# Antibody edits at a predicted interface with Arabidopsis At5g54830

The starting design was an antibody Fv that settled into no reliable position on its target, the cytochrome b561, DM13 and DOMON domain-containing protein At5g54830 of Arabidopsis thaliana. All structures and outcomes below were computed, and none was confirmed by experiment.

Target sequence: SSLIGHESEFKMLQHQLRGVFTVVDDCSFRVSRFDMLSGSEVHWWGAMSSDFDNMTNDGFVISDQKLNQTFKNSSFIVRLLGNVTWDKLGVVSVWDLPTASDFGHVLLS

Starting design: VH: QVQLQQSGPRLVRPSQTLSLTCAISGDSVSSNSAAWSWIRQSPSRGLEWLGYTYYRSKWYNDYAVSVKSRITVNPDTSRNQFTLQLNSVTPEDTALYYCARGRHYWAFDYWGQGTLVTVSS VL: QSALTQPASVSGSPGQSITISCTGTSSDVGSYNYVSWYQQHPDKAPKVLLYYVSNRPSGVSSRFSGSKSGNTASLTISGLQAEDQADYHCSSYTSSNTLVFGGGTKLTVL

Computed backbone of the complex, before any changes:
Amino acid sequence: SSLIGHESEFKMLQHQLRGVFTVVDDCSFRVSRFDMLSGSEVHWWGAMSSDFDNMTNDGFVISDQKLNQTFKNSSFIVRLLGNVTWDKLGVVSVWDLPTASDFGHVLLS
Amino acid sequence: QVQLQQSGPRLVRPSQTLSLTCAISGDSVSSNSAAWSWIRQSPSRGLEWLGYTYYRSKWYNDYAVSVKSRITVNPDTSRNQFTLQLNSVTPEDTALYYCARGRHYWAFDYWGQGTLVTVSS
Amino acid sequence: QSALTQPASVSGSPGQSITISCTGTSSDVGSYNYVSWYQQHPDKAPKVLLYYVSNRPSGVSSRFSGSKSGNTASLTISGLQAEDQADYHCSSYTSSNTLVFGGGTKLTVL
């Protein structure tokens, strides 16, 4: 994908979310210096835009790796689910599913 | 304005199934921003969260450990309602039952009127 | 059984401030800001006063405020009024992916 090597910082909205997002290859991204206060059932969430209605109505889980703990200055690789490709994503969010809450996100275009 | 209206029997015999219904107006049971809970209240245990159902591209459920083997919470989109089924009840299940809408940060912002259910012979 | 400890009762005079505590563990109040407070008058359903420790919903008086330190959350009611006489309940999310409530506090306004 033309997004490989793309890097941006998370826009913090809630839960003291911070970090750097880097597209590594066609099926994974890295987060660096990642901070987050614990949420309830937190997922890596994808959508075409950061509009709240688009995120809630048309968003979807993009990785099996859940975020159900506090993170402090953490770095790790996140693998996309097999049916998820970069061309389906305009935004990647840290999303608390039961509360429909965007902790923060990156824009991919 | 959101309103939750409860219905169901007030007397249930031991070993039977307690069934309650919560009808929703002013919102949708399939709202992508809400979760729909059952909570009960008794003098001995206070408020007790039992479980919920919610829709986020598919339907999800979660239940309190204490009742997980006996409980089902189901949505009904055609009637815009959700139900509680609690199997194999005993007198310890006697309580005032509430349905409630959960929103951001697990705040329960709308509650039903309450249904006092007595479990006895 | 309540997982969160609240005093059974509290009293105060009109105009005073009172504080109600809600003590949990590192597996609930200590780990999550998903702490809420509810006011319940006799024969009524609970009504949310605060969520996310200290956020007030629209329409809730600024006399109600909340805070958290360690494993203990606190509700403070300033300028106490007769209509504040009610039961007060706290709640928290837990690491077992459940919600728990405190045992409730009866506030009497003298």
């Amino acid at each position: 994908s033309s997004l490989i090597g793309h890097e941006s910082e998370f826009k913090m909205l809630q839960h003291q979310l911070r970090g750097v997002f880097t597209v590594v290859d066609d099926c994974s991204f890295r987060v660096s210096r990642f901070d987050m206060l614990s949420g309830s059932e937190v997922h890596w969430w994808g959508a075409m835009s950061s509009d709240f209605d688009n995120m809630t109505n048309d968003g979807f889980v993009i990785s099996d790796q859940k975020l159900n703990q506090t993170f402090k200055n953490s770095s790790f690789i996140v693998r996309l689910l097999g049916n998820v490709t970069w061309d389906k994503l305009g935004v990647v969010s840290v999303w608390d599913l039961p509360t429909a809450s965007d902790f923060g996100h990156v824009l991919l275009s | 304005q959101v309103q939750l209206q409860q219905s169901g029997p007030r007397l249930v015999r031991p070993s039977q199934t307690l069934s309650l219904t919560c009808a929703i107006s002013g919102d949708s049971v399939s709202s992508n921003s809400a979760a729909w809970s059952w909570i009960r209240q008794s003098p001995s245990r206070g408020l007790e969260w039992l479980g919920y159902t919610y829709y986020r591209s598919k339907w999800y459920n979660d239940y309190a450990v204490s009742v997980k083997s006996r409980i089902t919470v189901n949505p009904d989109t055609s009637r815009n309602q959700f139900t509680l089924q609690l199997n194999s009840v005993t007198p310890e299940d006697t309580a005032l039952y509430y349905c409630a809408r959960g929103r951001h940060y697990w705040a329960f912002d709308y509650w039903g009127q309450g249904t006092l259910v007595t479990v006895s012979s | 059984q309540s997982a969160l400890t609240q005093p059974a009762s509290v009293s105060g005079s009109p105009g005073q401030s009172i504080t109600i505590s809600c003590t949990g563990t590192s597996s609930d109040v200590g780990s999550y800001n998903y702490v809420s407070w509810y006011q319940q008058h006799p024969d009524k359903a609970p009504k949310v006063l605060l969520y996310y420790v200290s956020n007030r919903p629209s329409g809730v008086s600024s006399r109600f405020s909340g805070s958290k330190s360690g494993n203990t959350a606190s509700l403070t009611i300033s300028g106490l009024q007769a209509e504040d006489q009610a039961d007060y309940h706290c709640s928290s999310y837990t690491s077992s992916n459940t919600l728990v409530f405190g045992g409730g506090t009866k506030l009497t306004v003298l």

Residues were numbered sequentially along each chain, without an antibody numbering scheme. Each mutant was built from and compared with the best design so far, called the incumbent.

## Heavy-chain CDR-H3 and the surrounding loops

The first mutant combined heavy-chain Y54->K, R103->Q and H104->Y with light-chain N33->L, and was predicted to bind as poorly as the start. The edits removed a positive charge from CDR-H3 and added one to CDR-H2, but neither design had a dependable placement from which to read contacts. The starting design remained the incumbent.

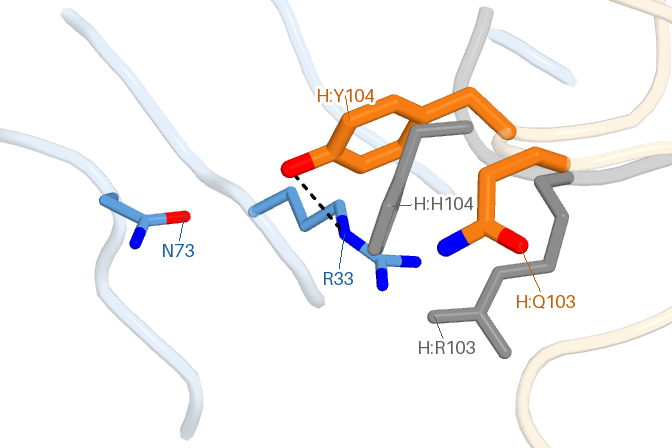
Heavy-chain H104->Y and R103->Q, with the old binder laid onto the new pose, showing old side chains in gray, new ones in orange and target R33 and N73 in blue. In every panel, a dashed line is a polar contact in that particular model; only those that persist from model to model count as bonds in the text.

The second mutant carried heavy-chain S31->R, S37->N, R103->T and H104->R with light-chain R56->Q, and was predicted to bind far more tightly. A defined interface appeared. Heavy-chain R104 lay against target F52 and T99, hydrogen-bonded to target T56 and the backbone of A100, and used its own backbone to bond with target S101. Arginine plausibly suited this mixed surface because its long stem can pack while its tip donates hydrogen bonds. Heavy-chain T103 only grazed target T99, and the other three new residues made no consistent contact. The contacts pointed to R104, although its effect was not isolated. All five edits were carried forward.

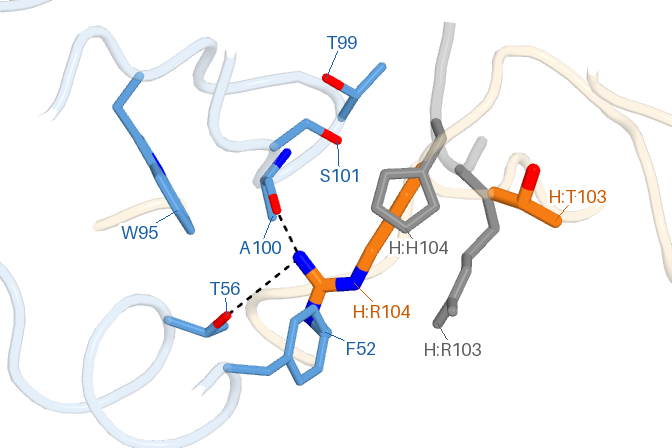
Heavy-chain H104->R and R103->T with target F52, T56, W95, T99, A100 and S101.

## Heavy-chain CDR-H1 and the light-chain loops

Heavy-chain A35->V and Y105->H, together with light-chain S31->N, left predicted binding essentially unchanged. In CDR-H1, the larger valine packed against target P98, which alanine had scarcely reached. Heavy-chain H105 lost the tyrosine's faint contact with target Q14, while light-chain N31 brushed target Q16 and L37 as serine had. Contacts gained elsewhere may have been offset by losses, including heavy-chain Y52 against target P98 and the bond from heavy-chain N32 to target N57. The incumbent was retained.

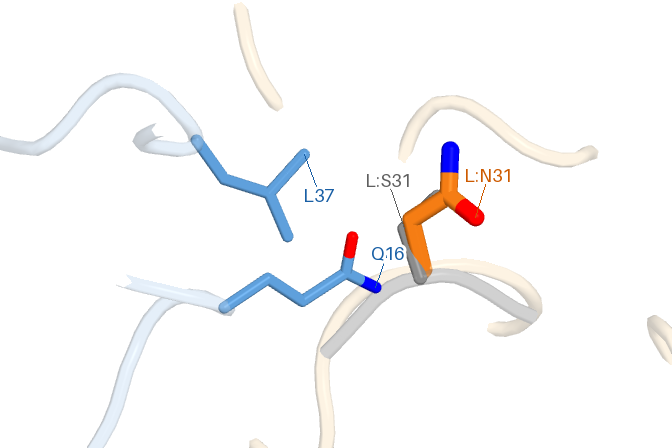
Light-chain S31->N with target Q16 and L37.

The next mutant joined heavy-chain A35->V to light-chain S95->D and N97->K, and was predicted neither to stabilize nor to destabilize the complex. Valine again met target P98. In CDR-L3, D95 kept the bond to target S38, which ran through the binder's backbone and so needed no particular side chain. Light-chain K97 lay along target G39 and S40, exchanging asparagine's bond to the G39 backbone for one to the backbone of target N68. Heavy-chain R104 gained a bond to target S101 but lost its hold on F52 and T56. These edits were not kept.

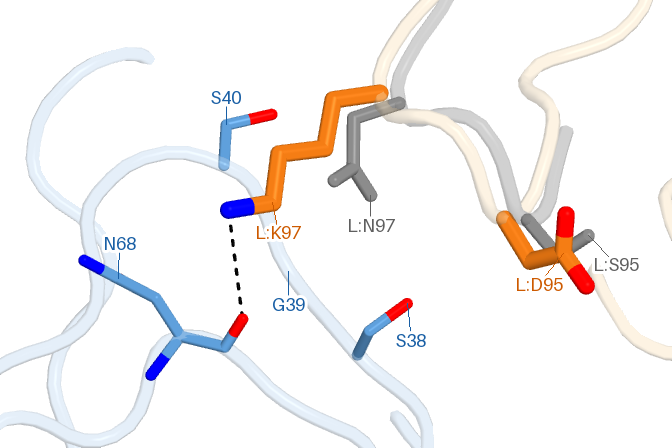
Light-chain N97->K and S95->D with target S38, G39, S40 and N68.

Combining heavy-chain A35->V with light-chain S31->N and N97->Q also gave about the same predicted affinity. The first two edits behaved as before. Glutamine, one methylene longer than asparagine, lost the contacts with target G39 and S40. Light-chain Y93 picked up a bond to the G39 backbone, which may have compensated. The incumbent stayed.

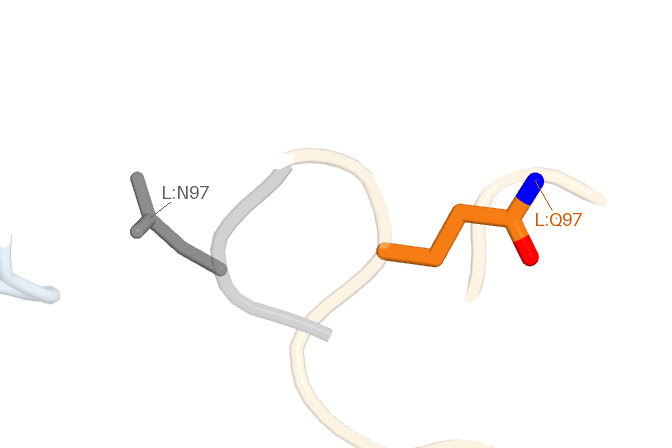
Light-chain N97->Q, with the old binder laid onto the new pose and no target residue near enough to draw.

A mutant bearing heavy-chain A35->V and Y105->H with light-chain N97->S was predicted to bind about as tightly as the incumbent. The short serine preserved the bond to the target G39 backbone but gave up packing against S40. Around target P98, heavy-chain V35 and R56 gained packing as heavy-chain Y52 lost it, suggesting an exchange with little net benefit. This mutant was set aside too.

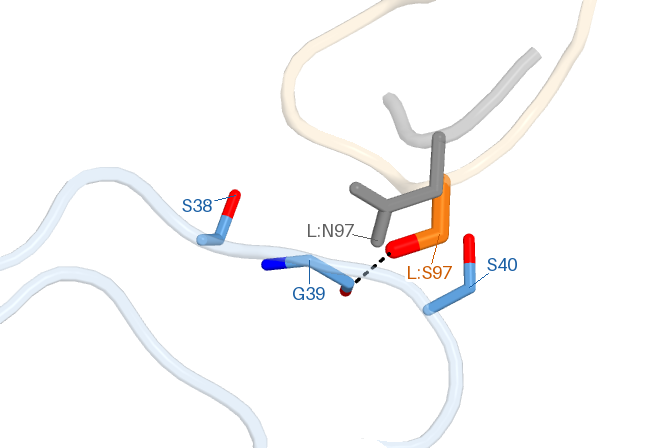
Light-chain N97->S with target S38, G39 and S40.

The heavy-chain edits S33->T, A35->V and Y105->H were together predicted to stabilize the complex. Heavy-chain S33 had only skimmed target T56 and A100, whereas threonine, with its extra methyl group, packed against the helix residue F52. Valine again rested on target P98, and histidine made no lasting contact. Heavy-chain R104 traded its bonds to target T56 and S101 for one to the T99 backbone. Because A35->V and Y105->H had twice appeared together without a gain, added nonpolar contact from T33 was a plausible explanation, though it was never tested alone. This mutant became the incumbent.

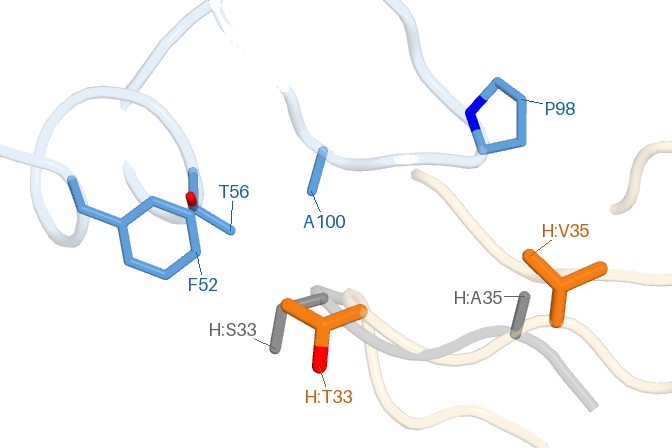
Heavy-chain S33->T and A35->V with target F52, T56, P98 and A100.

On that background, light-chain Y52->H and N97->S made no appreciable difference to predicted binding. Neither tyrosine nor histidine at the CDR-L2 position engaged the target steadily. Serine once more held the target G39 backbone without packing on S40, while light-chain Y93 gained packing against G39. Neither edit was adopted from this mutant.

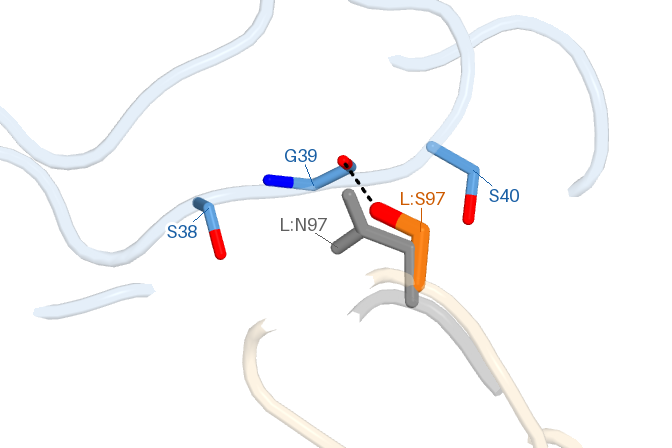
Light-chain N97->S beside target S38, G39 and S40.

Pairing light-chain S31->N with N97->S was predicted to stabilize the complex slightly. The contacts did not explain the gain: N31 remained at the fringe of target Q16 and L37, and S97 kept the bond to target G39 while losing the S40 packing. Each edit had previously appeared in neutral mutants, so neither could be credited alone. Both entered the incumbent.

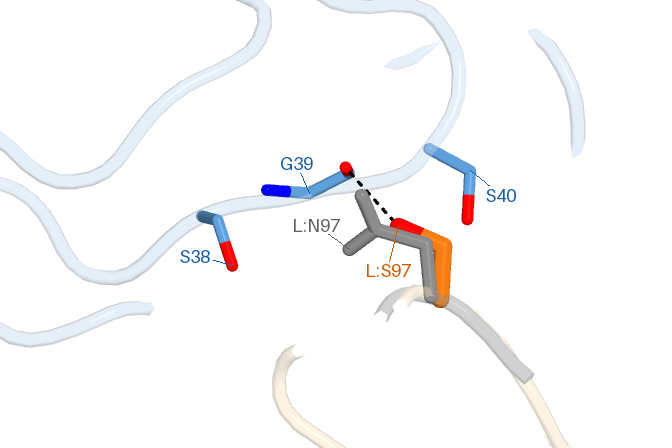
Light-chain N97->S and the target loop residues S38, G39 and S40.

## Side chains facing the target's loops

The mutant with heavy-chain W106->V and light-chain Y34->T was predicted to bind far more weakly. In the incumbent, the CDR-H3 tryptophan spanned target S40, P98 and T99, bridging two loops. The CDR-L1 tyrosine hydrogen-bonded to target Q14 and H15 and packed against H15. With both rings replaced, the antibody could no longer be placed reliably. The short, branched replacements probably lacked the necessary reach and surface, although the loss could not be divided between them. Both edits were discarded.

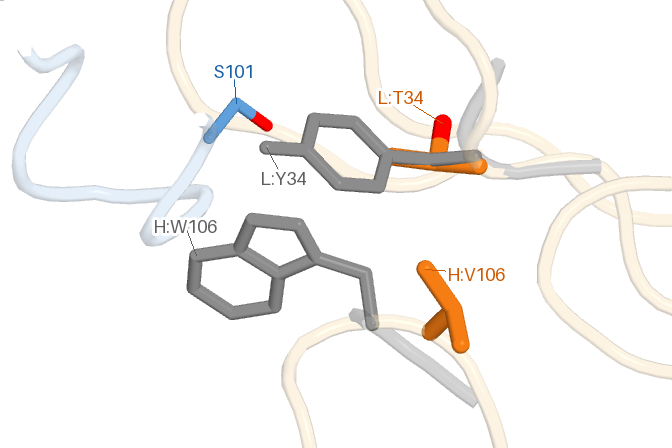
Heavy-chain W106->V and light-chain Y34->T with target S101, the old binder laid onto the new pose.

Heavy-chain R56->Y with light-chain S97->Y was predicted to destabilize the complex severely. The CDR-H2 arginine had lain against target L97 and P98 and bonded to both backbones, while the serine had bonded to the backbone of target G39. The mutant had no trustworthy pose. Tyrosine cannot reproduce arginine's several hydrogen-bond donors, and a rigid ring might have crowded light-chain position 97, where flexible lysine and glutamine had been tolerated. Either edit could have been responsible, and the incumbent stood.

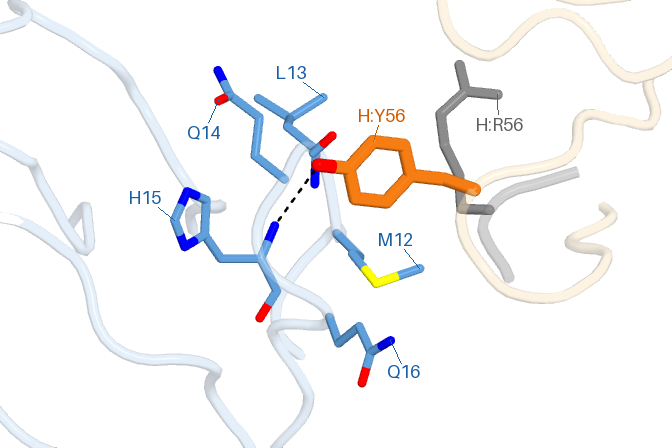
Heavy-chain R56->Y with target M12, L13, Q14, H15 and Q16, the old binder laid onto the new pose.

## Positions in CDR-H2, CDR-L3 and CDR-H1

With heavy-chain S57->N and light-chain S97->Q, predicted affinity stayed roughly level. Heavy-chain position 57 had no stable target contact before or after. Glutamine lost the bond to target G39, and light-chain Y93 and S95 lost bonds to the target S40 backbone and to S38, respectively. The neutral result suggested that these CDR-L3 bonds contributed modestly, or that a new bond from heavy-chain R104 to target S101 made up for them. The incumbent was unchanged.

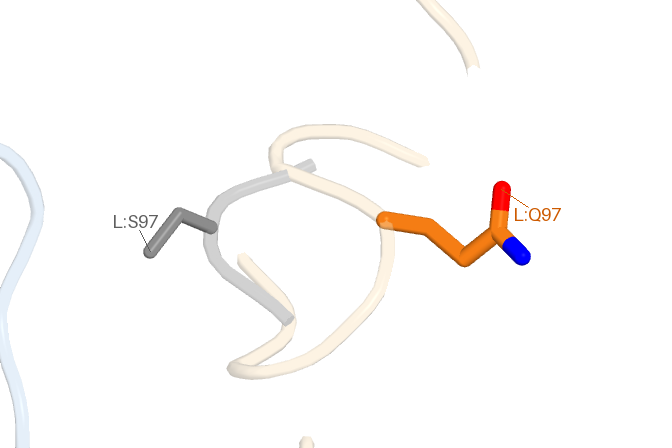
Light-chain S97->Q, with the old binder laid onto the new pose and no target residue within drawing range.

Heavy-chain S57->N alone was predicted to destabilize the complex slightly. Neither side chain held a steady contact with the target, so the contacts offered no reason for the small loss. Serine was kept.

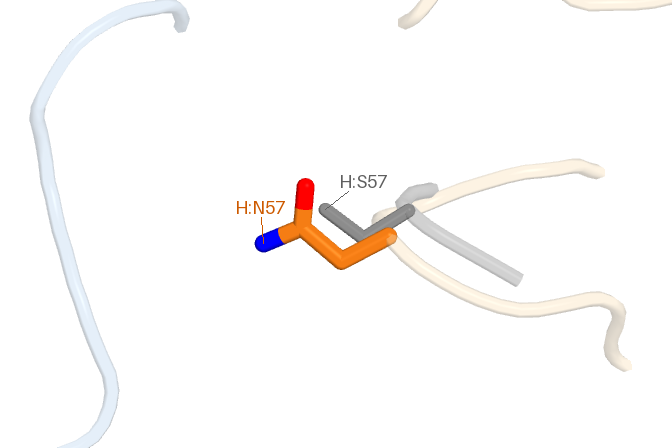
Heavy-chain S57->N, with no target residue close enough to draw.

A mutant combining the heavy-chain reversions T33->S and V35->A with light-chain S95->D was predicted to bind more weakly. Serine lost the packing against target F52, and alanine retained only a marginal contact with P98. Heavy-chain Y52 replaced R56 in packing on that proline. Light-chain D95 preserved its backbone bond to target S38, as it had in an earlier neutral mutant. Reduced CDR-H1 packing was therefore the likelier cause, though a cost from aspartate was not excluded. The edits were rejected.

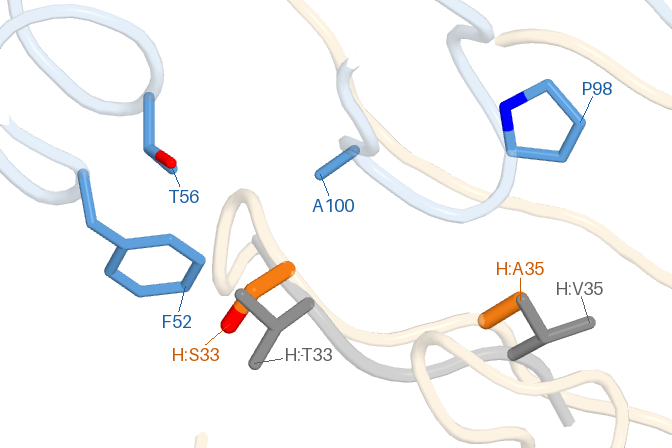
Heavy-chain T33->S and V35->A with target F52, T56, P98 and A100.

## The whole interface

The best design was the incumbent established by light-chain S31->N and N97->S. It also carried light-chain R56->Q and heavy-chain S31->R, S33->T, A35->V, S37->N, R103->T, H104->R and Y105->H. Its interface was modelled with confidence, and it was predicted to bind far more tightly than the start.

Final design: VH: QVQLQQSGPRLVRPSQTLSLTCAISGDSVSRNTAVWNWIRQSPSRGLEWLGYTYYRSKWYNDYAVSVKSRITVNPDTSRNQFTLQLNSVTPEDTALYYCARGTRHWAFDYWGQGTLVTVSS VL: QSALTQPASVSGSPGQSITISCTGTSSDVGNYNYVSWYQQHPDKAPKVLLYYVSNQPSGVSSRFSGSKSGNTASLTISGLQAEDQADYHCSSYTSSSTLVFGGGTKLTVL

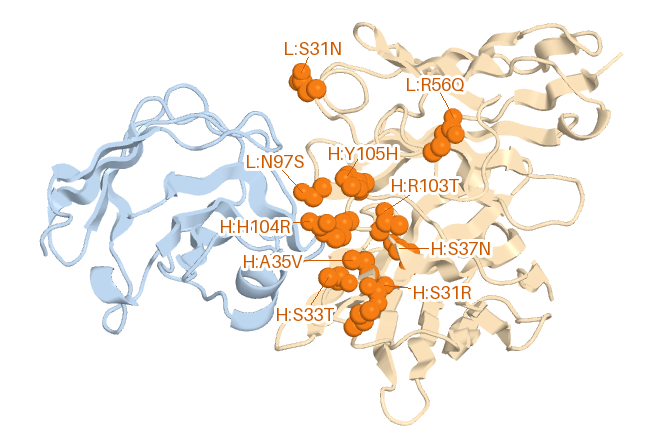
The final complex, with the target in pale blue, the binder in pale orange and side chains that differ from the start as orange spheres.

The predictions favored a heavy chain that surrounded target L97 to A100 with aromatic rings and arginines. Heavy-chain Y54, Y60 and W106 supplied broad packing surfaces, while R56 and R104 combined packing with hydrogen bonds to the target backbone. Small branched residues at heavy-chain 33 and 35, threonine against target F52 and valine against P98, were favored together.

On the light chain, the favored design used Y32, Y34 and Y93 to hydrogen-bond with the target loops at Q14 to H15 and S38 to S40. Light-chain position 97 accepted several polar side chains, and serine sufficed to reach the target G39 backbone. The predictions argued most strongly against two paired changes: shrinking heavy-chain W106 and light-chain Y34, and placing tyrosines at heavy-chain 56 and light-chain 97.